Client: A tyrosine sits on a loop near the start of my target, in a binding site that is otherwise helical. The target is a RyR domain protein from Planctomycetia, possibly just one domain of it.

Target sequence: MAYSKEAVARVCHETLRAFCQTIGDKSLAPWEEAPEWQRASSLQAVEFGLRHPDATARDNHDAWVEAKRADGWRFGEVKDADLKTHPCLVSFDQLPPEQQAKDALIAAVVASLRGLLG

My starting minibinder, 75 residues long: QDEEAVAILRRGAKMGNPSPEETREMLVAVQEILIRRAEEEIEAGEASEEREEHLELLRILRRIARRRLRRLRAQ

The predicted pose of the binder on its target:
């Protein structure tokens, strides 16, 4: 059975949202309510994991940073799509542990499900 | 709990060249988080209007994570 990149990206998003809730972070909206740039980030993670089956959390973060910067985003303490600022636009080693965990989870979800993409 | 797993991931992520045992510990932590999140999302989705396709993928994810955890613990 083959699944779409979007279906896998939705699993990534919802798994992260559930994890965030366990650490008190309710900032992620359900997939259907999420802004397009958040959905695009999940799709980018799926596409990166398809090209790089052994990608680490660090590799995922670095790829996300590269994609964001190419799209004009820069560091800012507040996520702001109009200003294109994001607090996670720092090096992987500068991320708080819970943010590093998100990257590890993304890598693991894509690695687990990539064989199902059609 | 997820907080303990996060601490393990944090320690391993700070290492530029983690040992084989430290790498294994980090991978175990990731699989444990995935299993817990998938189990809770599946339970919530079965009690709600969740998409069947999404539930199918979560069950596959849980199965794969359980298999990987078993292999990691056998090393």

How do they meet?

Consultant: Every structure and outcome here comes from a structural model, so treat them as plausible predictions that no experiment has checked. That tyrosine is the target's Tyr3. The binder's helix 3 lies against it and runs along the target's Ala7, Val11, Val109 and Leu113. Helices 1 and 2 cover the area around the target's Phe19, Thr22 and Leu105. Each round makes one mutation in the parent, meaning the best binder so far.

Client: What happens with Ile64 to Leu?

Consultant: Ile64, in helix 3, rests against the target's Ser112. The variant ranks lower than the parent. Leucine still meets Ser112, but the binder's Asp2 loses its hydrogen bond to the target's Thr22, and the binder's Arg37 leaves the target's Phe19 and Thr22. Moving the side chain's branch point may disturb the fit farther away.

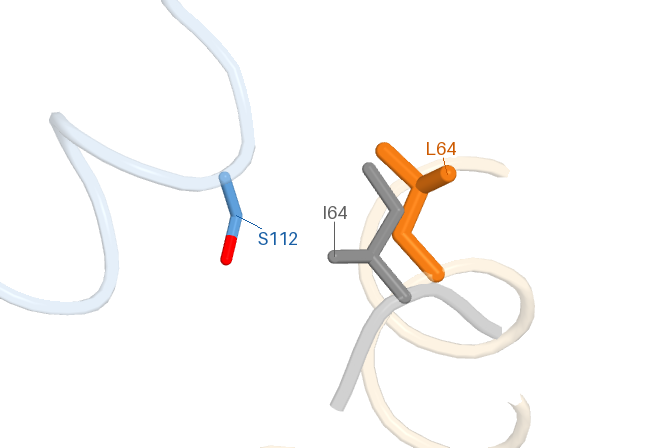
Ile64 to Leu beside Ser112, with the old side chain gray, the new one orange and the target's residue blue. Only one of the repeated predictions is pictured each time, with dashes for its possible hydrogen bonds; the description keeps to bonds found in a majority of the models.

Client: And Glu56 to Pro?

Consultant: Glu56, also in helix 3, hydrogen-bonds to the target's Tyr3. The mutation is predicted to destabilize the complex severely, and the binder can no longer be placed reliably. Proline cannot make that bond and lacks the backbone NH a helix relies on, so it probably distorts helix 3 too.

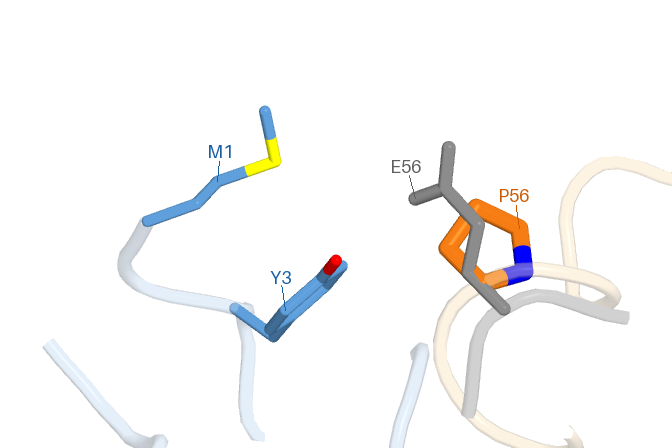
Glu56 to Pro, with the target's Met1 and Tyr3.

Client: What about Ile60 to Tyr?

Consultant: Ile60 lies one turn along, against the target's Leu113 and Leu116. This variant is predicted to bind more tightly and becomes the parent. Tyrosine has the same partners, so the contacts alone don't explain the gain, though its broad ring may cover the leucines more fully.

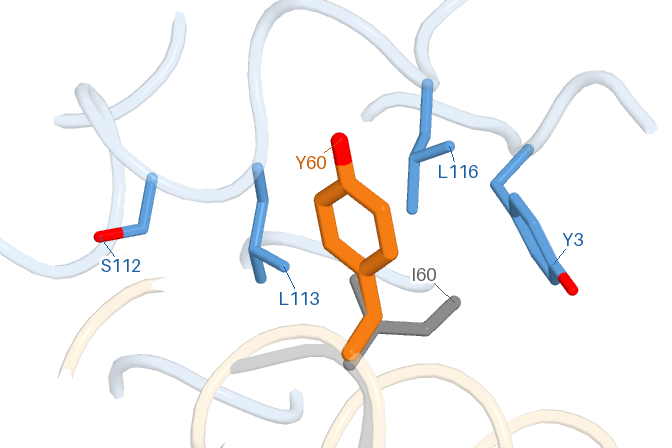
Ile60 to Tyr among the target's Tyr3, Ser112, Leu113 and Leu116.

Client: How does Arg24 to Gln fare?

Consultant: Arg24, in helix 2, has no consistent contact with the target. The variant scores above the parent, so Gln24 is carried forward with Tyr60. Glutamine only grazes the target's Ala108, but the binder settles into a different position. Its Val6 moves from the target's Phe19 to Thr22, its Leu9 leaves the target's Ala101 for Phe19 and Thr22, and its Ile33 comes off Phe19. Removing the long, charged arginine may be what permits this arrangement.

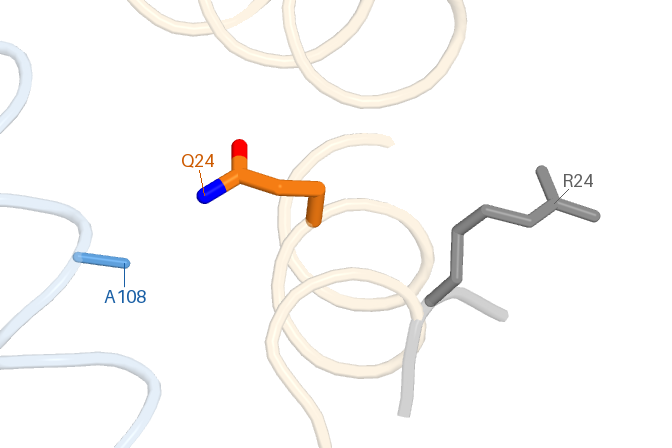
Arg24 to Gln near the target's Ala108, with the old binder laid onto the new pose.

Client: What does Ala13 to Arg do?

Consultant: In this parent, Ala13 of helix 1 nestles against the target's Phe19, Ile23 and Glu98, and its backbone hydrogen-bonds to that of Glu98. The variant ranks far lower. The binder shifts, with arginine touching the target's Pro97 and hydrogen-bonding to Gln100. Helix 2 gains some packing, but the binder's Arg10 and Asn17 lose their hydrogen bonds to the target. The likely trouble is that a space suited to a methyl group cannot hold arginine.

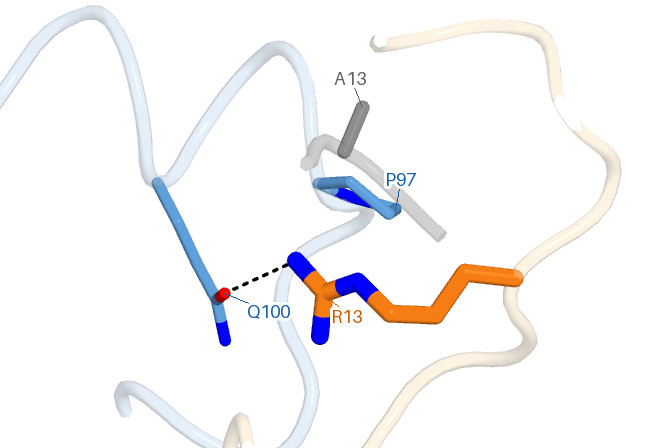
Ala13 to Arg by the target's Pro97 and Gln100, with the old binder laid onto the new pose.

Client: And the round with Leu27 to Gln?

Consultant: Leu27, in helix 2, sits against the target's Leu105 and Ala108. The variant is predicted to bind more weakly. Glutamine finds no lasting contact, and the binder moves, taking its Leu9 off the target's Phe19 and Thr22. A polar amide is probably a poor match for the nonpolar patch that Leu27 covers.

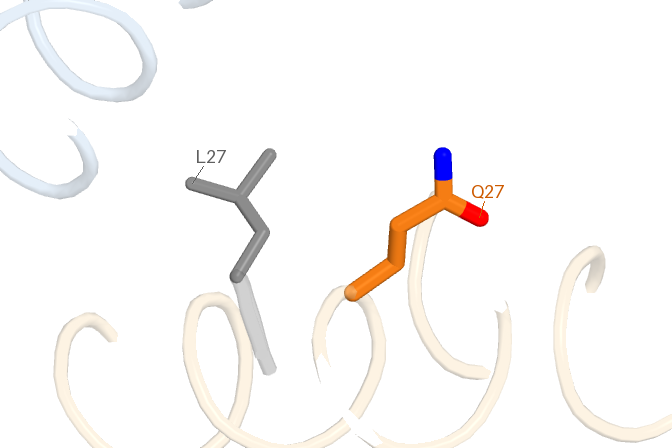
Leu27 to Gln, with the old binder laid onto the new pose.

Client: What comes of Gln24 to Ile?

Consultant: Gln24 just brushes the target's Ala108. The variant ranks about level with the parent, so glutamine stays. Isoleucine touches Ala108 just as lightly, and the binder's Leu58 picks up the target's Val11. This suggests the earlier gain owes more to losing arginine than to anything special about glutamine.

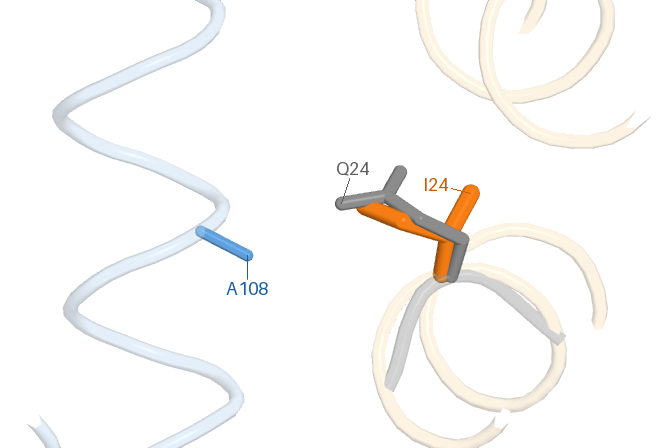
Gln24 to Ile beside the target's Ala108.

Client: How about Met26 to Leu?

Consultant: Met26 reaches from helix 2 to the target's Phe19 and Leu105. This design scores far below the parent. Leucine makes no stable contact, and the binder shifts, with its Val6, Leu9 and Arg10 returning to their partners in the starting design. Either methionine's contacts matter, or branched leucine fits badly where a flexible chain lies.

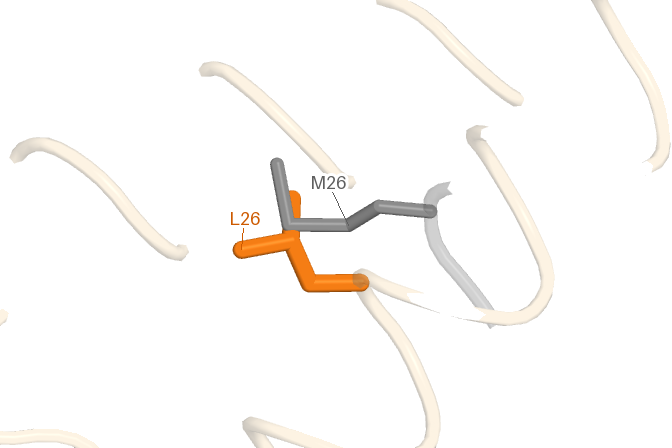
Met26 to Leu, with the old binder laid onto the new pose.

Client: And Met26 to Ala?

Consultant: This replaces the same methionine against the target's Phe19 and Leu105. Predicted binding is essentially unchanged, and Met26 is kept. Alanine hardly reaches Leu105, so methionine's contacts appear dispensable. That points to leucine's shape as the likelier problem in the previous round.

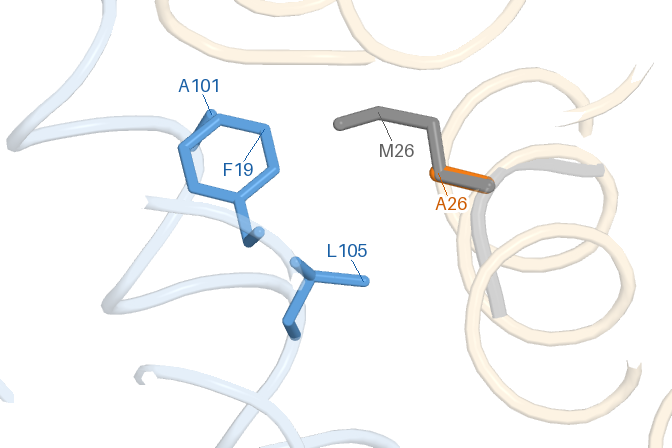
Met26 to Ala, with the target's Phe19, Ala101 and Leu105.

Client: What happens with Arg10 to His in the binder?

Consultant: That arginine, in helix 1, hydrogen-bonds to the backbone of the target's Thr22. The variant scores about the same as the parent and is not adopted. Histidine leans on the target's Ile23 instead, perhaps making up for the lost bond.

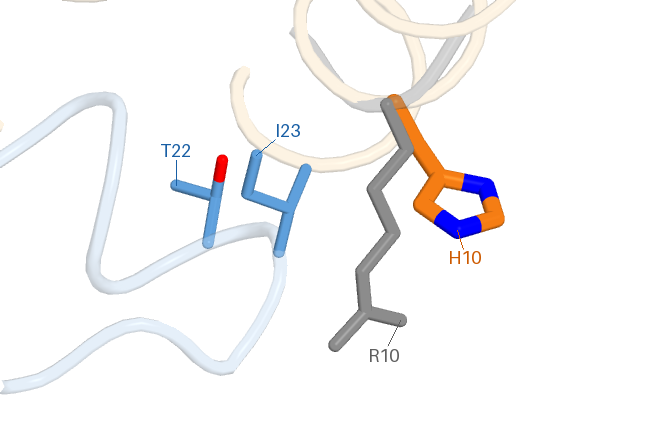
The binder's Arg10 to His, beside the target's Thr22 and Ile23.

Client: What about Gly12 to Glu?

Consultant: Gly12, in helix 1, makes only glancing contact with the target's Ala101. The ranking hardly moves, and the parent stands. Glutamate finds no regular partner, while the binder's Met26 trades the target's Phe19 and Leu105 for Ala101. The new charge probably stays in solvent.

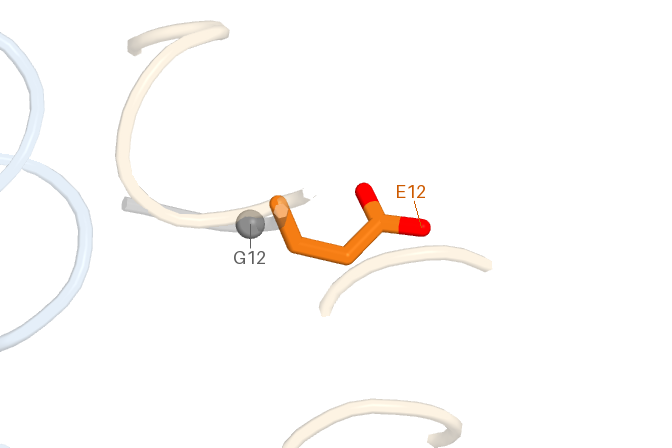
Gly12 to Glu in the binder.

Client: And Lys14 to Ser?

Consultant: Lys14, in the same helix, skims the target's Pro97. The two designs rank about equally, so lysine remains. Serine skims Pro97 too, which suggests neither side chain contributes much.

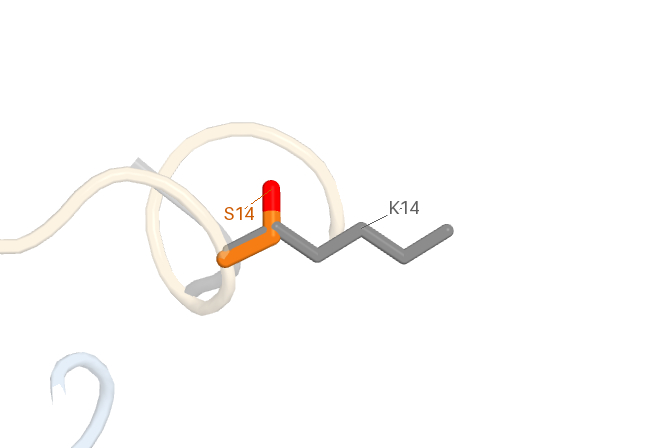
Lys14 to Ser in the binder.

Client: How does Glu53 to Thr do?

Consultant: Glu53, in helix 3, lies against the target's Tyr3. The complex is predicted to be about as stable as before, and the parent is retained. Threonine keeps that contact, and the binder's Arg10 gains packing against the target's Thr22. Touching Tyr3 from here apparently needs no negative charge.

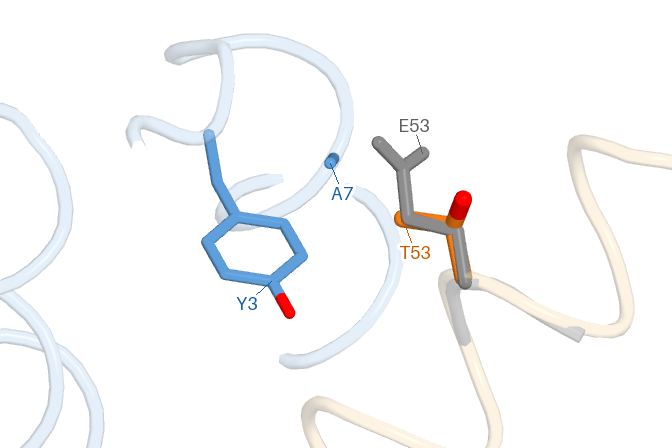
Glu53 to Thr, with the target's Tyr3 and Ala7.

Client: What does His54 to Asn change?

Consultant: His54, in helix 3, spans the target's Arg10, Val11 and Glu14. The variant scores on a par with the parent, which keeps its place. Asparagine reaches only the target's Arg10. The binder's Leu58 now meets Val11, possibly compensating, while its Glu50 comes near the target's Glu32, a like charge.

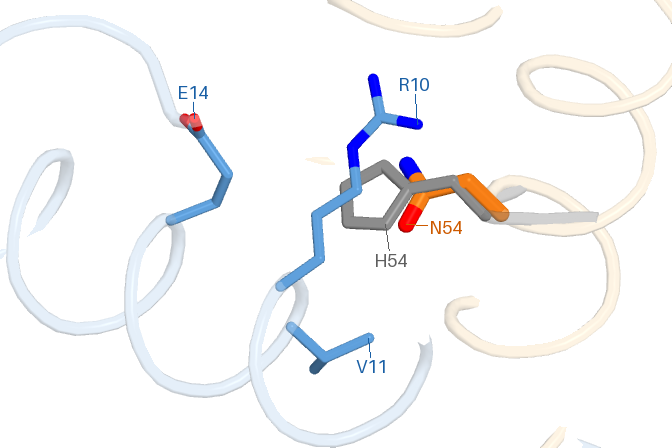
His54 to Asn, with the target's Arg10, Val11 and Glu14.

Client: And Leu61 to Ile?

Consultant: Leu61, in helix 3, presses against the target's Val109 and Leu113. The variant is predicted to bind far more weakly. No trustworthy arrangement of the complex emerges, so there are no new contacts to read. Isoleucine branches closer to the backbone, which may keep the helix from seating on this hydrophobic surface.

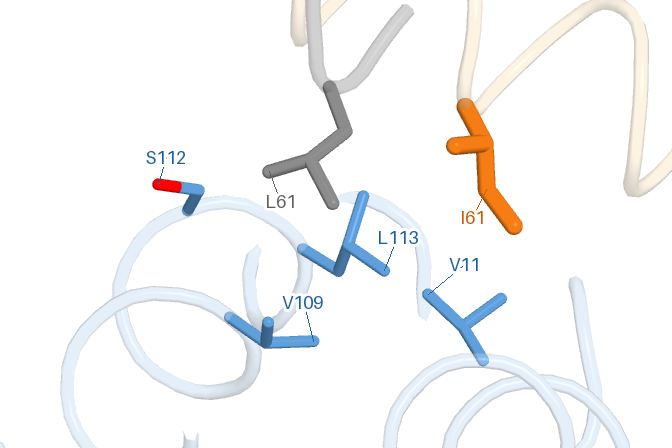
Leu61 to Ile among the target's Val11, Val109, Ser112 and Leu113, with the variant laid onto the parent's pose.

Client: What about His54 to Gln?

Consultant: Again the histidine starts against the target's Arg10, Val11 and Glu14. The variant ranks roughly even with the parent and is not carried forward. Glutamine touches and hydrogen-bonds to the target's Arg10, which also bonds to the backbone of the binder's Glu50. These bonds may merely offset the lost packing, or, given the asparagine result, the position may simply be tolerant.

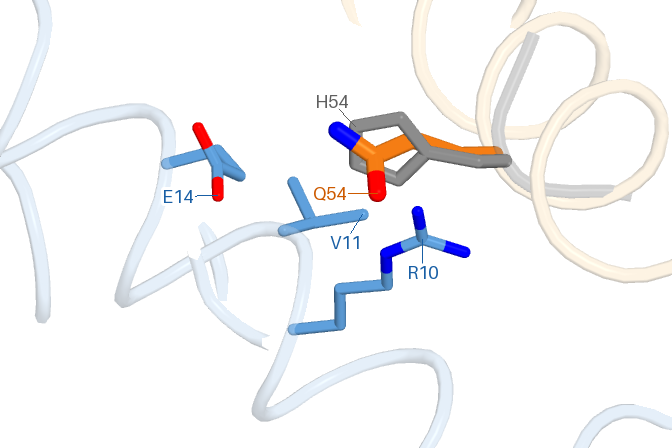
His54 to Gln, with the target's Arg10, Val11 and Glu14.

Client: Which design comes out best overall?

Consultant: The one carrying Ile60 to Tyr and Arg24 to Gln, which ranks far higher than the start.

Its sequence: QDEEAVAILRRGAKMGNPSPEETQEMLVAVQEILIRRAEEEIEAGEASEEREEHLELLRYLRRIARRRLRRLRAQ

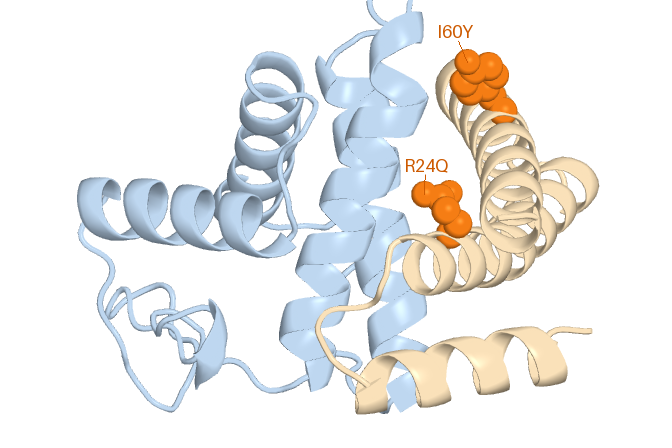
The final complex, with the target pale blue, the binder pale orange, and the binder's Gln24 and Tyr60 side chains as orange spheres.

Client: So what does this target want from a binder?

Consultant: The predictions favor a well-fitted hydrophobic face on an unbroken helix 3. The binder's Leu57 covers the target's Tyr3, Ala7, Val11 and Leu113, though no mutation tests it. Tyrosine is preferred to isoleucine at binder position 60, over the target's Leu113 and Leu116. Branching matters as well, with leucine favored at 61 and isoleucine at 64. Flanking these, the binder's Glu56 and Arg68 hydrogen-bond to the target's Tyr3 and Ser112, respectively.

On the other helices, the favored design sets Leu9 and a small Ala13 against the target's Phe19, and a nonpolar Leu27 against the target's Leu105 and Ala108. Binder position 24 does better with uncharged glutamine or isoleucine than with arginine, and 26 accepts methionine or alanine. Binder positions 10, 12, 14, 53 and 54 tolerate the mutations tried.

The predictions argue most strongly against proline at 56, arginine at 13, leucine at 26 and isoleucine at 61, and also against glutamine at 27 and leucine at 64. On this surface, matching a side chain's hydrophobicity is not enough, because its shape appears to count too.